# Fitting a nanobody to the strands of FimT

How does a binder grip a surface that offers so little grease? Our site lay across the strands of FimT, a Tfp pilus assembly protein from Rhizobium. Glycines and alanines left backbone exposed, and a few hydrophobic side chains sat among amides, hydroxyls and acids. Covering polar groups like these means stripping away their water and paying for it with new contacts.

Here is the target: MSMKTLILSAAIVFASTAAFAGGNVSVTSQSGTGNMAATGQVGHGNFSGIGQVGKGNYAQSLQSGKNNISATAQFGKANQSYTNQAGKANLSATVQFGHSNYSETDQSGKGNMSVTVQH

And here is the starting nanobody: QVQLVETGGGLVQAGGSLRLSCATSGFISSTDTVGWYRQAPGKERELVASIIPSGRAFYADSVKGRFTISRDNAKNTISLEMNSLKPDDTAVYYCNIGRPGYRFEENWGQGTQVTVSS

The predicted pose of the binder on its target:
Amino acid sequence: MSMKTLILSAAIVFASTAAFAGGNVSVTSQSGTGNMAATGQVGHGNFSGIGQVGKGNYAQSLQSGKNNISATAQFGKANQSYTNQAGKANLSATVQFGHSNYSETDQSGKGNMSVTVQH
Amino acid sequence: QVQLVETGGGLVQAGGSLRLSCATSGFISSTDTVGWYRQAPGKERELVASIIPSGRAFYADSVKGRFTISRDNAKNTISLEMNSLKPDDTAVYYCNIGRPGYRFEENWGQGTQVTVSS
């Protein structure tokens, strides 16, 4: 199992468990220089995980509603990710490797799933 | 710390229009996400509309085609134009911003009441 696959799998498993454990949960982990992350959660049972390793990575996750799950992992330099979920039980996983990748994810409604991997 | 002051609410007949305005105490950065939220009695606060840094706007399904969010960074204002109002739009409306280091969930203004009569 590759390091990338293991990290993504662990993030999804952790997010599911944390969301059921209560309320809104936000976990942010940053390693390196100048990484920036912002999370906003309105509602119940939402989980947002952001992991950044490297330099100048930027991530925002905004969740509104119930039981939405967002996981973002950035490895490298100057990667940008914006995730917006409005509704119920939407899942978003974004993994960016390398330099200067840009990702926007917008999910509205119920039960939508998005997985984005960029190099 | 950002202070948020919402104005422009009021009583309006169904089918009418209102324009909400949000003044912020500090500058709105080009990297901020801005948004409008609402809370009806007995219900949870919900997202109505937002603008991300790229300039793309997102709307809740219940307001698409009727509401328009805008921002004016030079004036430190966020606006919500509401058309074709329905009784279900009755709520207190709040603005907020998403920014690293800002405690979004803990920093709300007083809001502005919108009441739509049938």
């Amino acid at each position: 199992m590759s390091m990338k696959t293991l990290i993504l799998s662990a993030a999804i498993v952790f997010a599911s468990t944390a969301a059921f454990a209560g309320g809104n949960v936000s976990v942010t982990s940053q390693s390196g220089t100048g990484n920036m992350a912002a999370t906003g959660q309105v509602g119940h049972g939402n989980f947002s995980g952001i992991g950044q390793v490297g330099k100048g990575n930027y991530a925002q996750s905004l969740q509104s509603g119930k039981n939405n799950i967002s996981a973002t992992a950035q490895f490298g330099k100057a990667n940008q990710s914006y995730t917006n979920q409005a509704g119920k039980a939407n899942l978003s996983a974004t993994v960016q490797f390398g330099h200067s990748n840009y990702s926007e994810t917008d999910q509205s409604g119920k039960g939508n799933m998005s997985v984005t991997v960029q190099h | 710390q950002v202070q948020l002051v919402e104005t422009g609410g009021g009583l309006v007949q169904a089918g009418g229009s209102l324009r909400l305005s949000c003044a912020t105490s500090g500058f709105i950065s080009s990297t901020d996400t801005v948004g409008w939220y609402r809370q009806a009695p007995g219900k949870e606060r919900e997202l109505v509309a937002s603008i991300i840094p790229s300039g793309r706007a997102f709307y809740a399904d219940s307001v698409k085609g009727r509401f328009t969010i805008s921002r004016d960074n030079a004036k430190n204002t966020i606006s919500l134009e509401m058309n074709s109002l329905k009784p279900d739009d009755t709520a207190v409306y709040y603005c907020n911003i998403g920014r690293p280091g800002y405690r979004f969930e803990e920093n709300w203004g007083q809001g502005t009441q919108v009441t739509v009569s049938s």

Every complex was modelled, and every binding outcome was predicted from those models, with nothing measured. Numbering runs sequentially along each chain, without an antibody scheme, and residues are the binder's unless I assign them to the target. Each variant was made from the best design so far, the baseline.

## T31D, R56N and F104L

This variant was predicted to reduce affinity. In the starting design, T31 in CDR1 lay against target Y58, R56 in CDR2 formed a salt bridge with target E104, and F104 in CDR3 covered target G40 and V42. The variant could not be placed reliably, and we cannot single out one replacement.

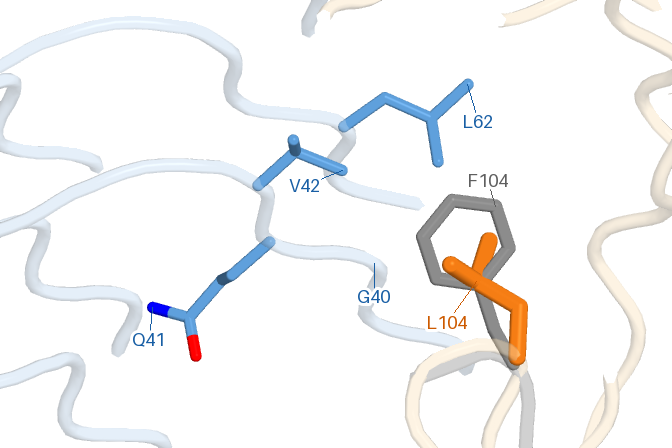
F104L near target G40, V42 and L62, with the old side chain gray, the new one orange and the target's residues blue. These views use one predicted model apiece and draw its polar contacts as dashes; the description keeps to bonds found in a majority of the models.

## P100N

After P100N, the binder showed a computed loss in affinity. This CDR3 proline had rested on target M36, A37, A38 and Y58. No dependable pose emerged, but a polar amide plausibly suited that largely nonpolar patch less than a rigid ring did.

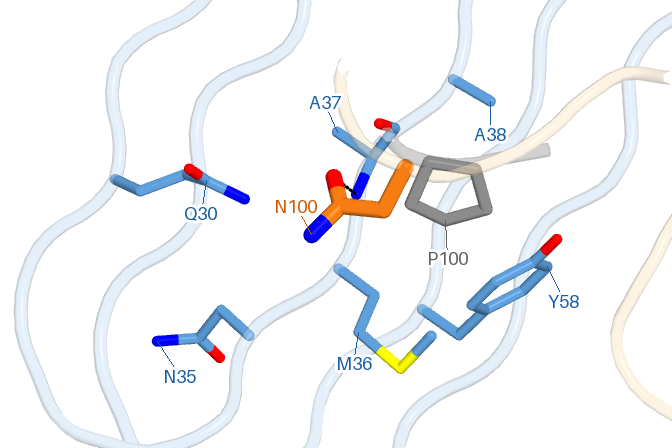
P100N beside target M36, A37, A38 and Y58.

## T31E and F58H

Predicted affinity after these replacements was reduced. The T31 backbone had hydrogen-bonded to target Y58 and Q60, while F58 in CDR2 lay over target N84 and D106. The new arrangement was uncertain, and either replacement could have been responsible.

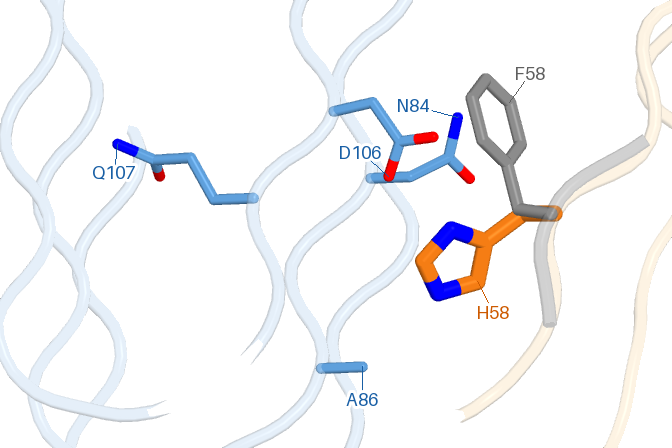
F58H with target N84, A86, D106 and Q107.

## S54N and R56H

This CDR2 pair registered as a predicted regression from the baseline. Both original residues had engaged target E104, serine by a hydrogen bond and arginine by a salt bridge. Histidine is shorter than arginine and mostly neutral, so weaker pairing seemed likely, though there was no trustworthy pose to check.

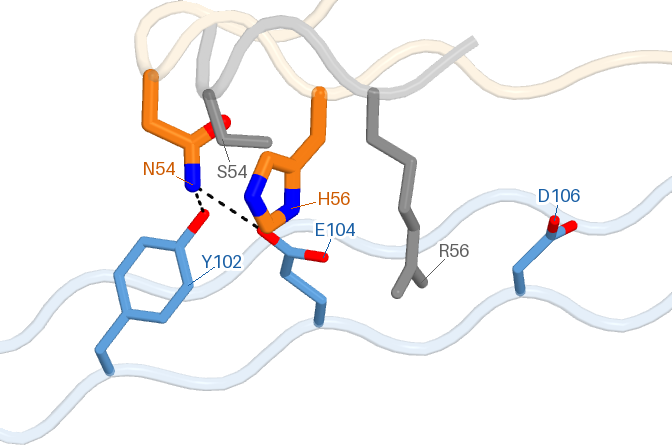
S54N and R56H near target Y102, E104 and D106.

## S54D

S54D alone was an affinity-reducing change in the model. The binding geometry was unresolved, but the replacement put a negative charge where serine had bonded to target E104, so we can suspect repulsion.

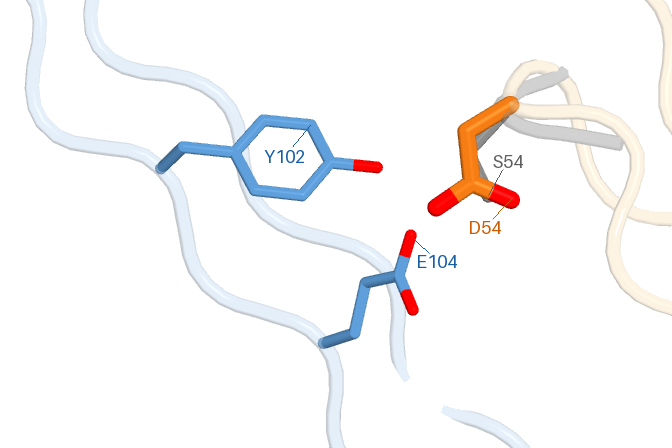
S54D, laid onto the earlier design's pose, beside target Y102 and E104.

## F104Y

With F104Y, the binder was expected to lose affinity. Phenylalanine had covered target G40 and V42, and tyrosine added only a hydroxyl. Perhaps that group was costly to bury, but the model offered no convincing placement.

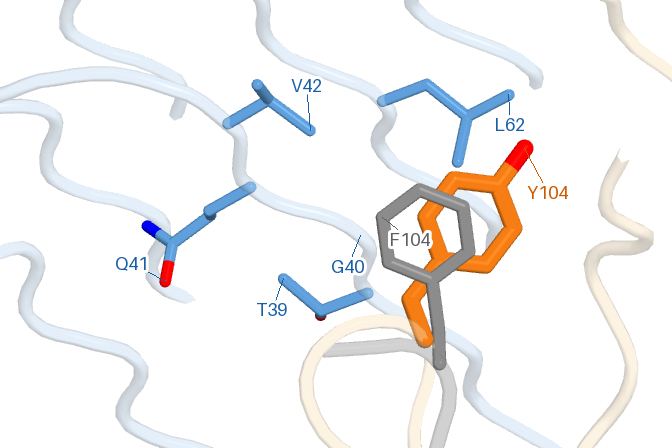
F104Y with target G40, Q41, V42 and L62.

## R99G

Computed affinity after R99G improved, and this variant became the baseline. The CDR3 arginine had only grazed target A38, and glycine merely brushed target A38, Y58 and Q60. The gains came elsewhere: backbone hydrogen bonds from T31 to target Y82 and from T33 to target Q60, and contact between F104 and target L62. P100 gave up target A37. The loop may have settled differently in this particular design.

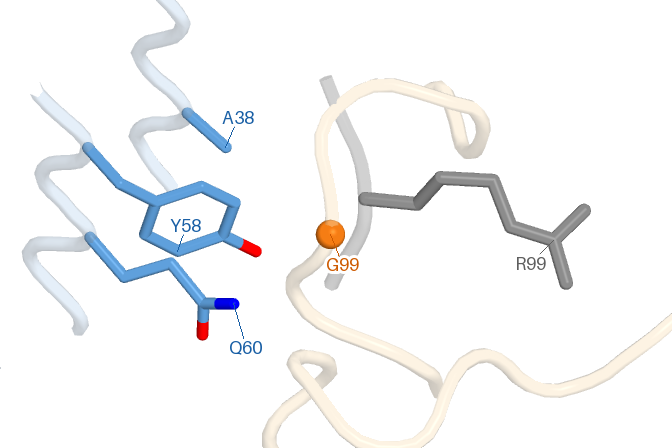
R99G near target A38, Y58 and Q60.

## I52V and P100G

Here the prediction was a large regression. I52 in CDR2 had leaned on target E104, and P100 on target M36, A38 and Y58. Both replacements removed carbon, and glycine probably loosened CDR3, but no reliable complex emerged and their effects could not be separated.

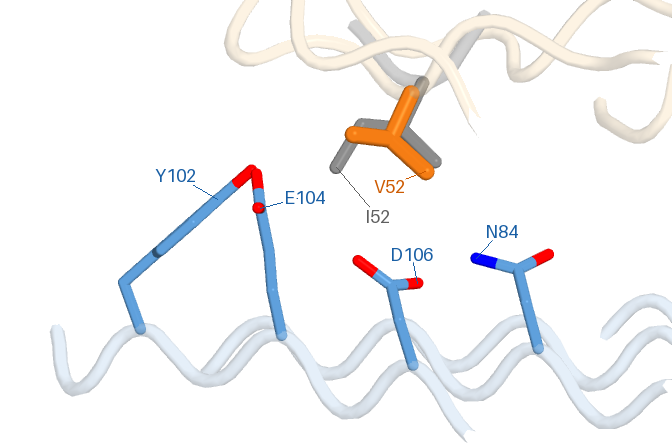
I52V among target N84, Y102, E104 and D106.

## T31S and F104R

This variant was predicted to reduce affinity sharply, and its pose was uncertain. Serine removed a methyl from a residue touching target Y58. Arginine brought charge to the position covering target G40, V42 and L62. I would suspect that mismatch, although it was never tested alone.

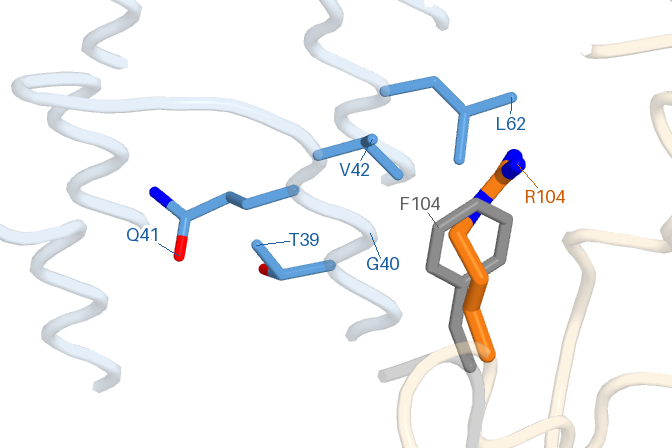
F104R beside target G40, V42 and L62.

## G98I

After G98I, the binder showed a modelled gain in affinity, and the replacement was carried forward. This CDR3 glycine had scarcely reached the surface. Isoleucine settled against target A38, G40, Q60 and L62 and made a backbone hydrogen bond to target Q60, apparently filling space above the small residues. Framework Y37 and L47 also gained contact with target L62, while T33 lost it, and the recently gained backbone bonds of T31 and T33 disappeared.

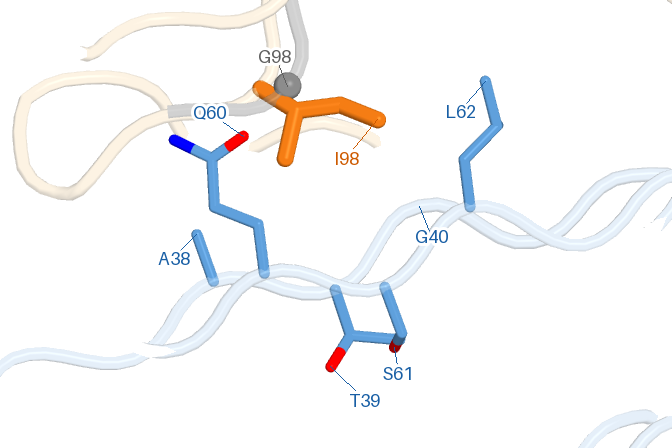
G98I with target A38, G40, Q60 and L62.

## S54F

Predicted affinity after S54F fell. The ring found target Y102, but serine's hydrogen bond to target E104 was gone. Together with the asparagine and aspartate variants, this suggested that a small hydroxyl suited the position.

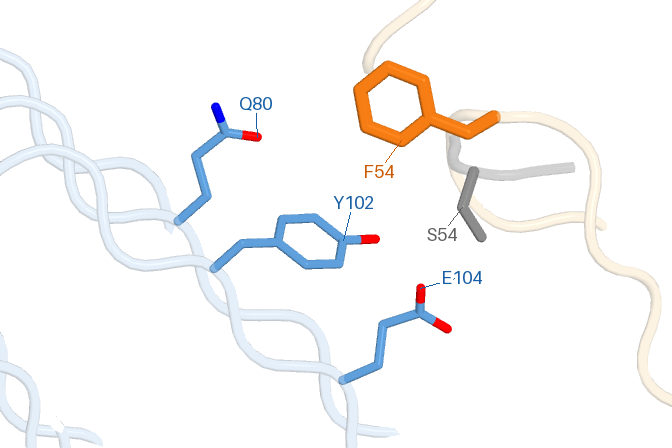
S54F near target Q80, Y102 and E104.

## T33S, S50T and I52L

These replacements marked a computed improvement, and all three entered the baseline. S33 in CDR1 kept the hydrogen bond to target Q60. In CDR2, T50 pressed on target L62, which serine had only skimmed, and L52 added target Y82 while retaining target E104. F58 spread onto target Q85 and Q107, and T31 traded a backbone bond from target Q60 to target Y82. Closer CDR2 packing may explain the gain, but the credit belongs to the set.

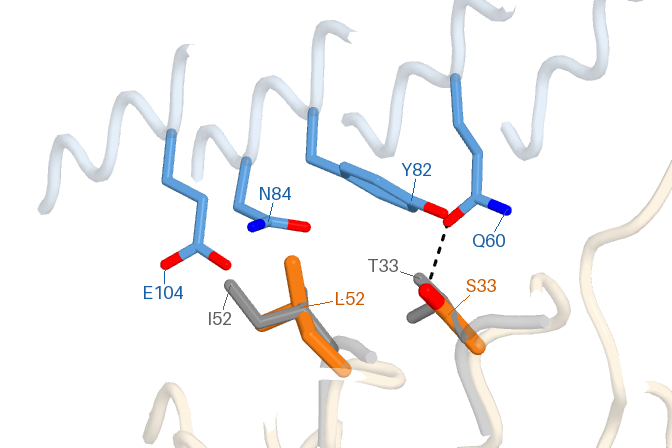
I52L and T33S with target Q60, Y82, N84 and E104.

## L52P, R56I and I98G

This combination was strongly affinity-reducing in the model. Proline lost target Y82, and I56 gave up arginine's salt bridges to target E104 and D106. G98 kept its backbone bond to target Q60 but lost the side-chain packing. Undoing G98I probably contributed, and the missing charge may have too.

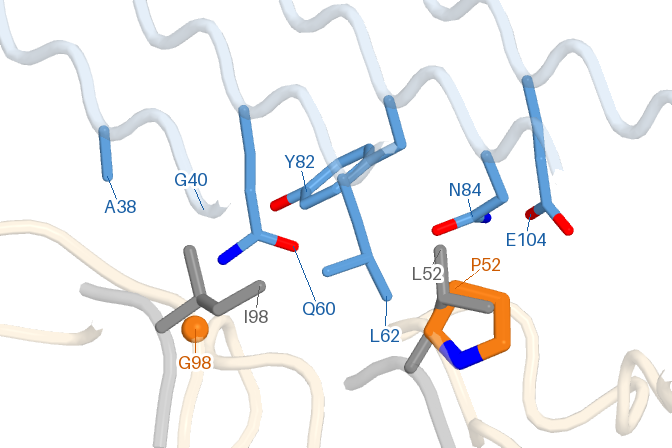
I98G and L52P among target A38, Q60, L62, Y82 and E104.

## F58R and G99Q

After this pair, the binder showed a large predicted loss in affinity. F58 had spanned target N84 to A86 and D106 to S108, whereas arginine reached only target D106, forming a salt bridge. Q99 hardly met target A38, and T31 lost its hold on target Y58 and Y82. A new charge pair apparently could not repay so much lost contact.

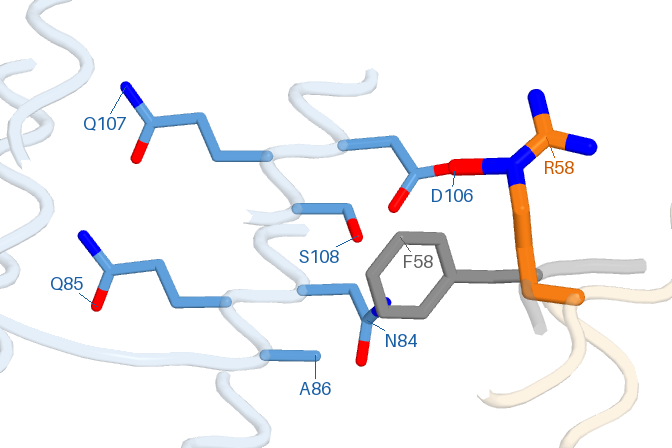
F58R beside target N84, A86, D106 and S108.

## G99R

Computed affinity after G99R was essentially unchanged, so glycine stayed. Arginine again just grazed target A38. P100 gained target A37 and A38, while I98 lost target G40. Notice that this reversed a replacement that had helped earlier: the benefit of glycine seemingly depended on the surrounding sequence.

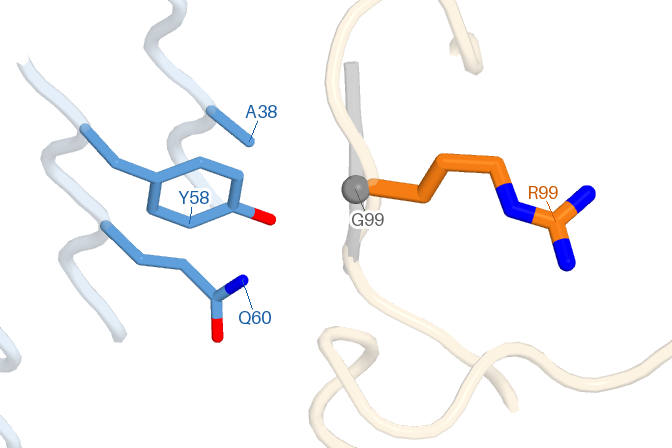
G99R near target A38, Y58 and Q60.

## L52P and F104W

This variant brought no appreciable predicted change and was not kept. Proline held target Y82 but lost target E104. Tryptophan exchanged target V42 for target L62 and hydrogen-bonded to the backbone of target Q41, while framework K64 lost its bond to target S108. Gains and losses may have cancelled.

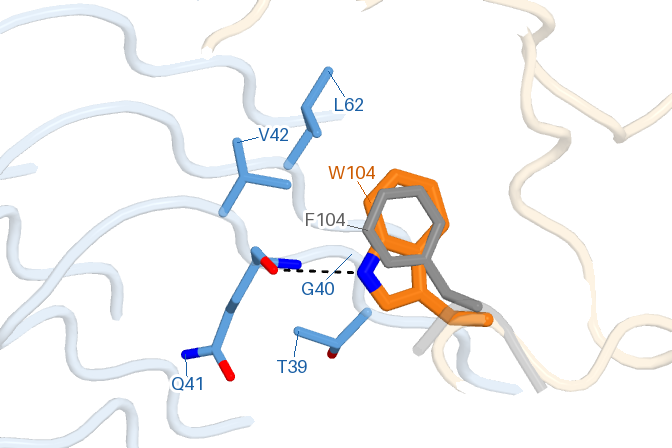
F104W with target G40, Q41, V42 and L62.

## L52H, R56K and F58L

Together these were predicted to be affinity-reducing. H52 gained hydrogen bonds to target N84 and D106 but left target Y82. K56 paired with target D106 and no longer with target E104, and L58 retained only target N84 and D106. The smaller footprint at position 58 was again a plausible contributor, though not an isolated one.

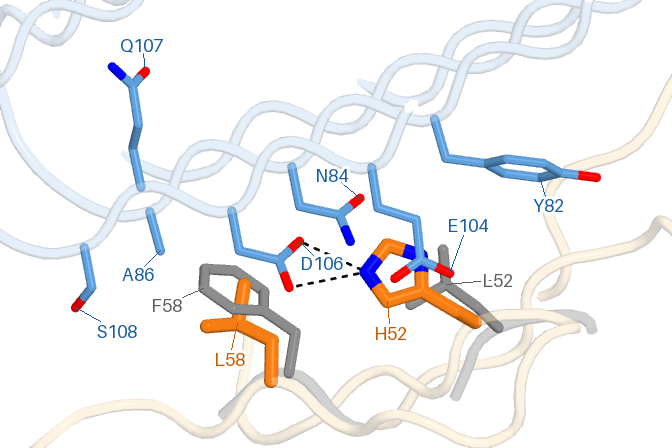
F58L and L52H among target Y82, N84, E104 and D106.

## L52K and I98V

After these replacements, the binder showed a predicted gain in affinity, and both were kept. Lysine preserved leucine's contacts with target Y82 and E104 and added salt bridges to target E104 and D106, while R56 released the latter. Valine retained target A38 and Q60, backbone bond included, but not target G40 and L62. Lysine's combination of packing and charge is an attractive explanation, although neither replacement was tried alone.

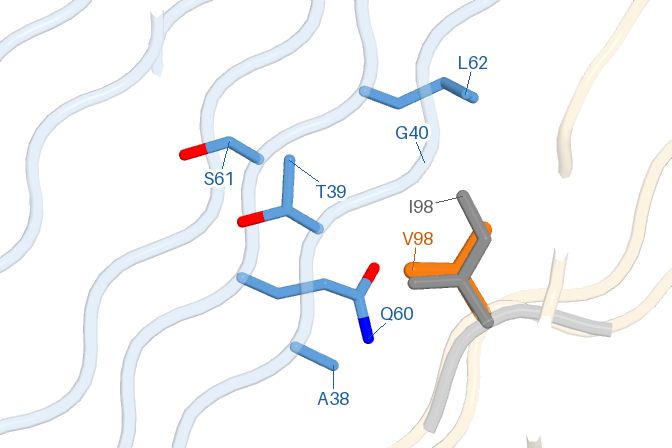
I98V beside target A38, G40, Q60 and L62.

## T33S, S50T, I52K, G98V and R99G together

That last variant was the best overall. With these five differences from the start, it had far better predicted binding and a confidently modelled interface.

Here is its sequence: QVQLVETGGGLVQAGGSLRLSCATSGFISSTDSVGWYRQAPGKERELVATIKPSGRAFYADSVKGRFTISRDNAKNTISLEMNSLKPDDTAVYYCNIVGPGYRFEENWGQGTQVTVSS

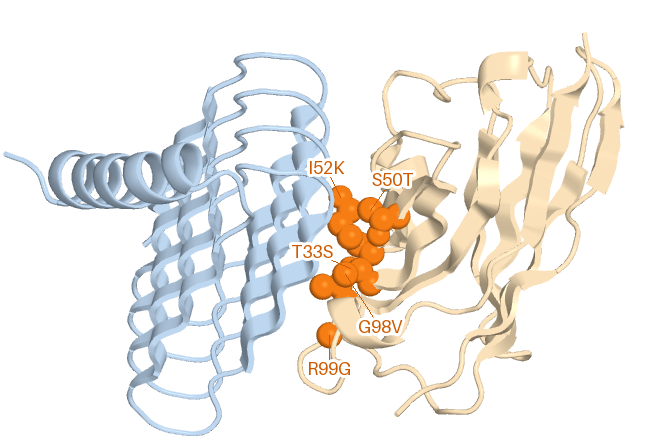
The whole final complex, with the target pale blue, the binder pale orange and side chains that differ from the start as orange spheres.

So what did this target want? Over its small and nonpolar residues, the predictions favored a branched aliphatic side chain at binder position 98, proline at 100 and phenylalanine at 104, with tryptophan tolerated there in one combination. Glycine at 99 helped early but mattered little later. Framework Y37, R45, L47 and W108, along with T50, completed the cover over target V42 and L62.

Around target E104 and D106, the predictions favored long, positive side chains at binder positions 52 and 56, serine at 54 and a broad phenylalanine ring at 58. In CDR1, the T31 backbone and a small hydroxyl at 33 supplied hydrogen bonds.

They disfavored an acid or a bulky ring at 54, asparagine at 100 and tyrosine at 104. Variants that replaced T31, R56 or F58, or put a charge at 104, also fared worse, though always with other replacements present. On the whole, the predictions favored filling empty space and pairing the target's acids while keeping the existing ring contacts intact.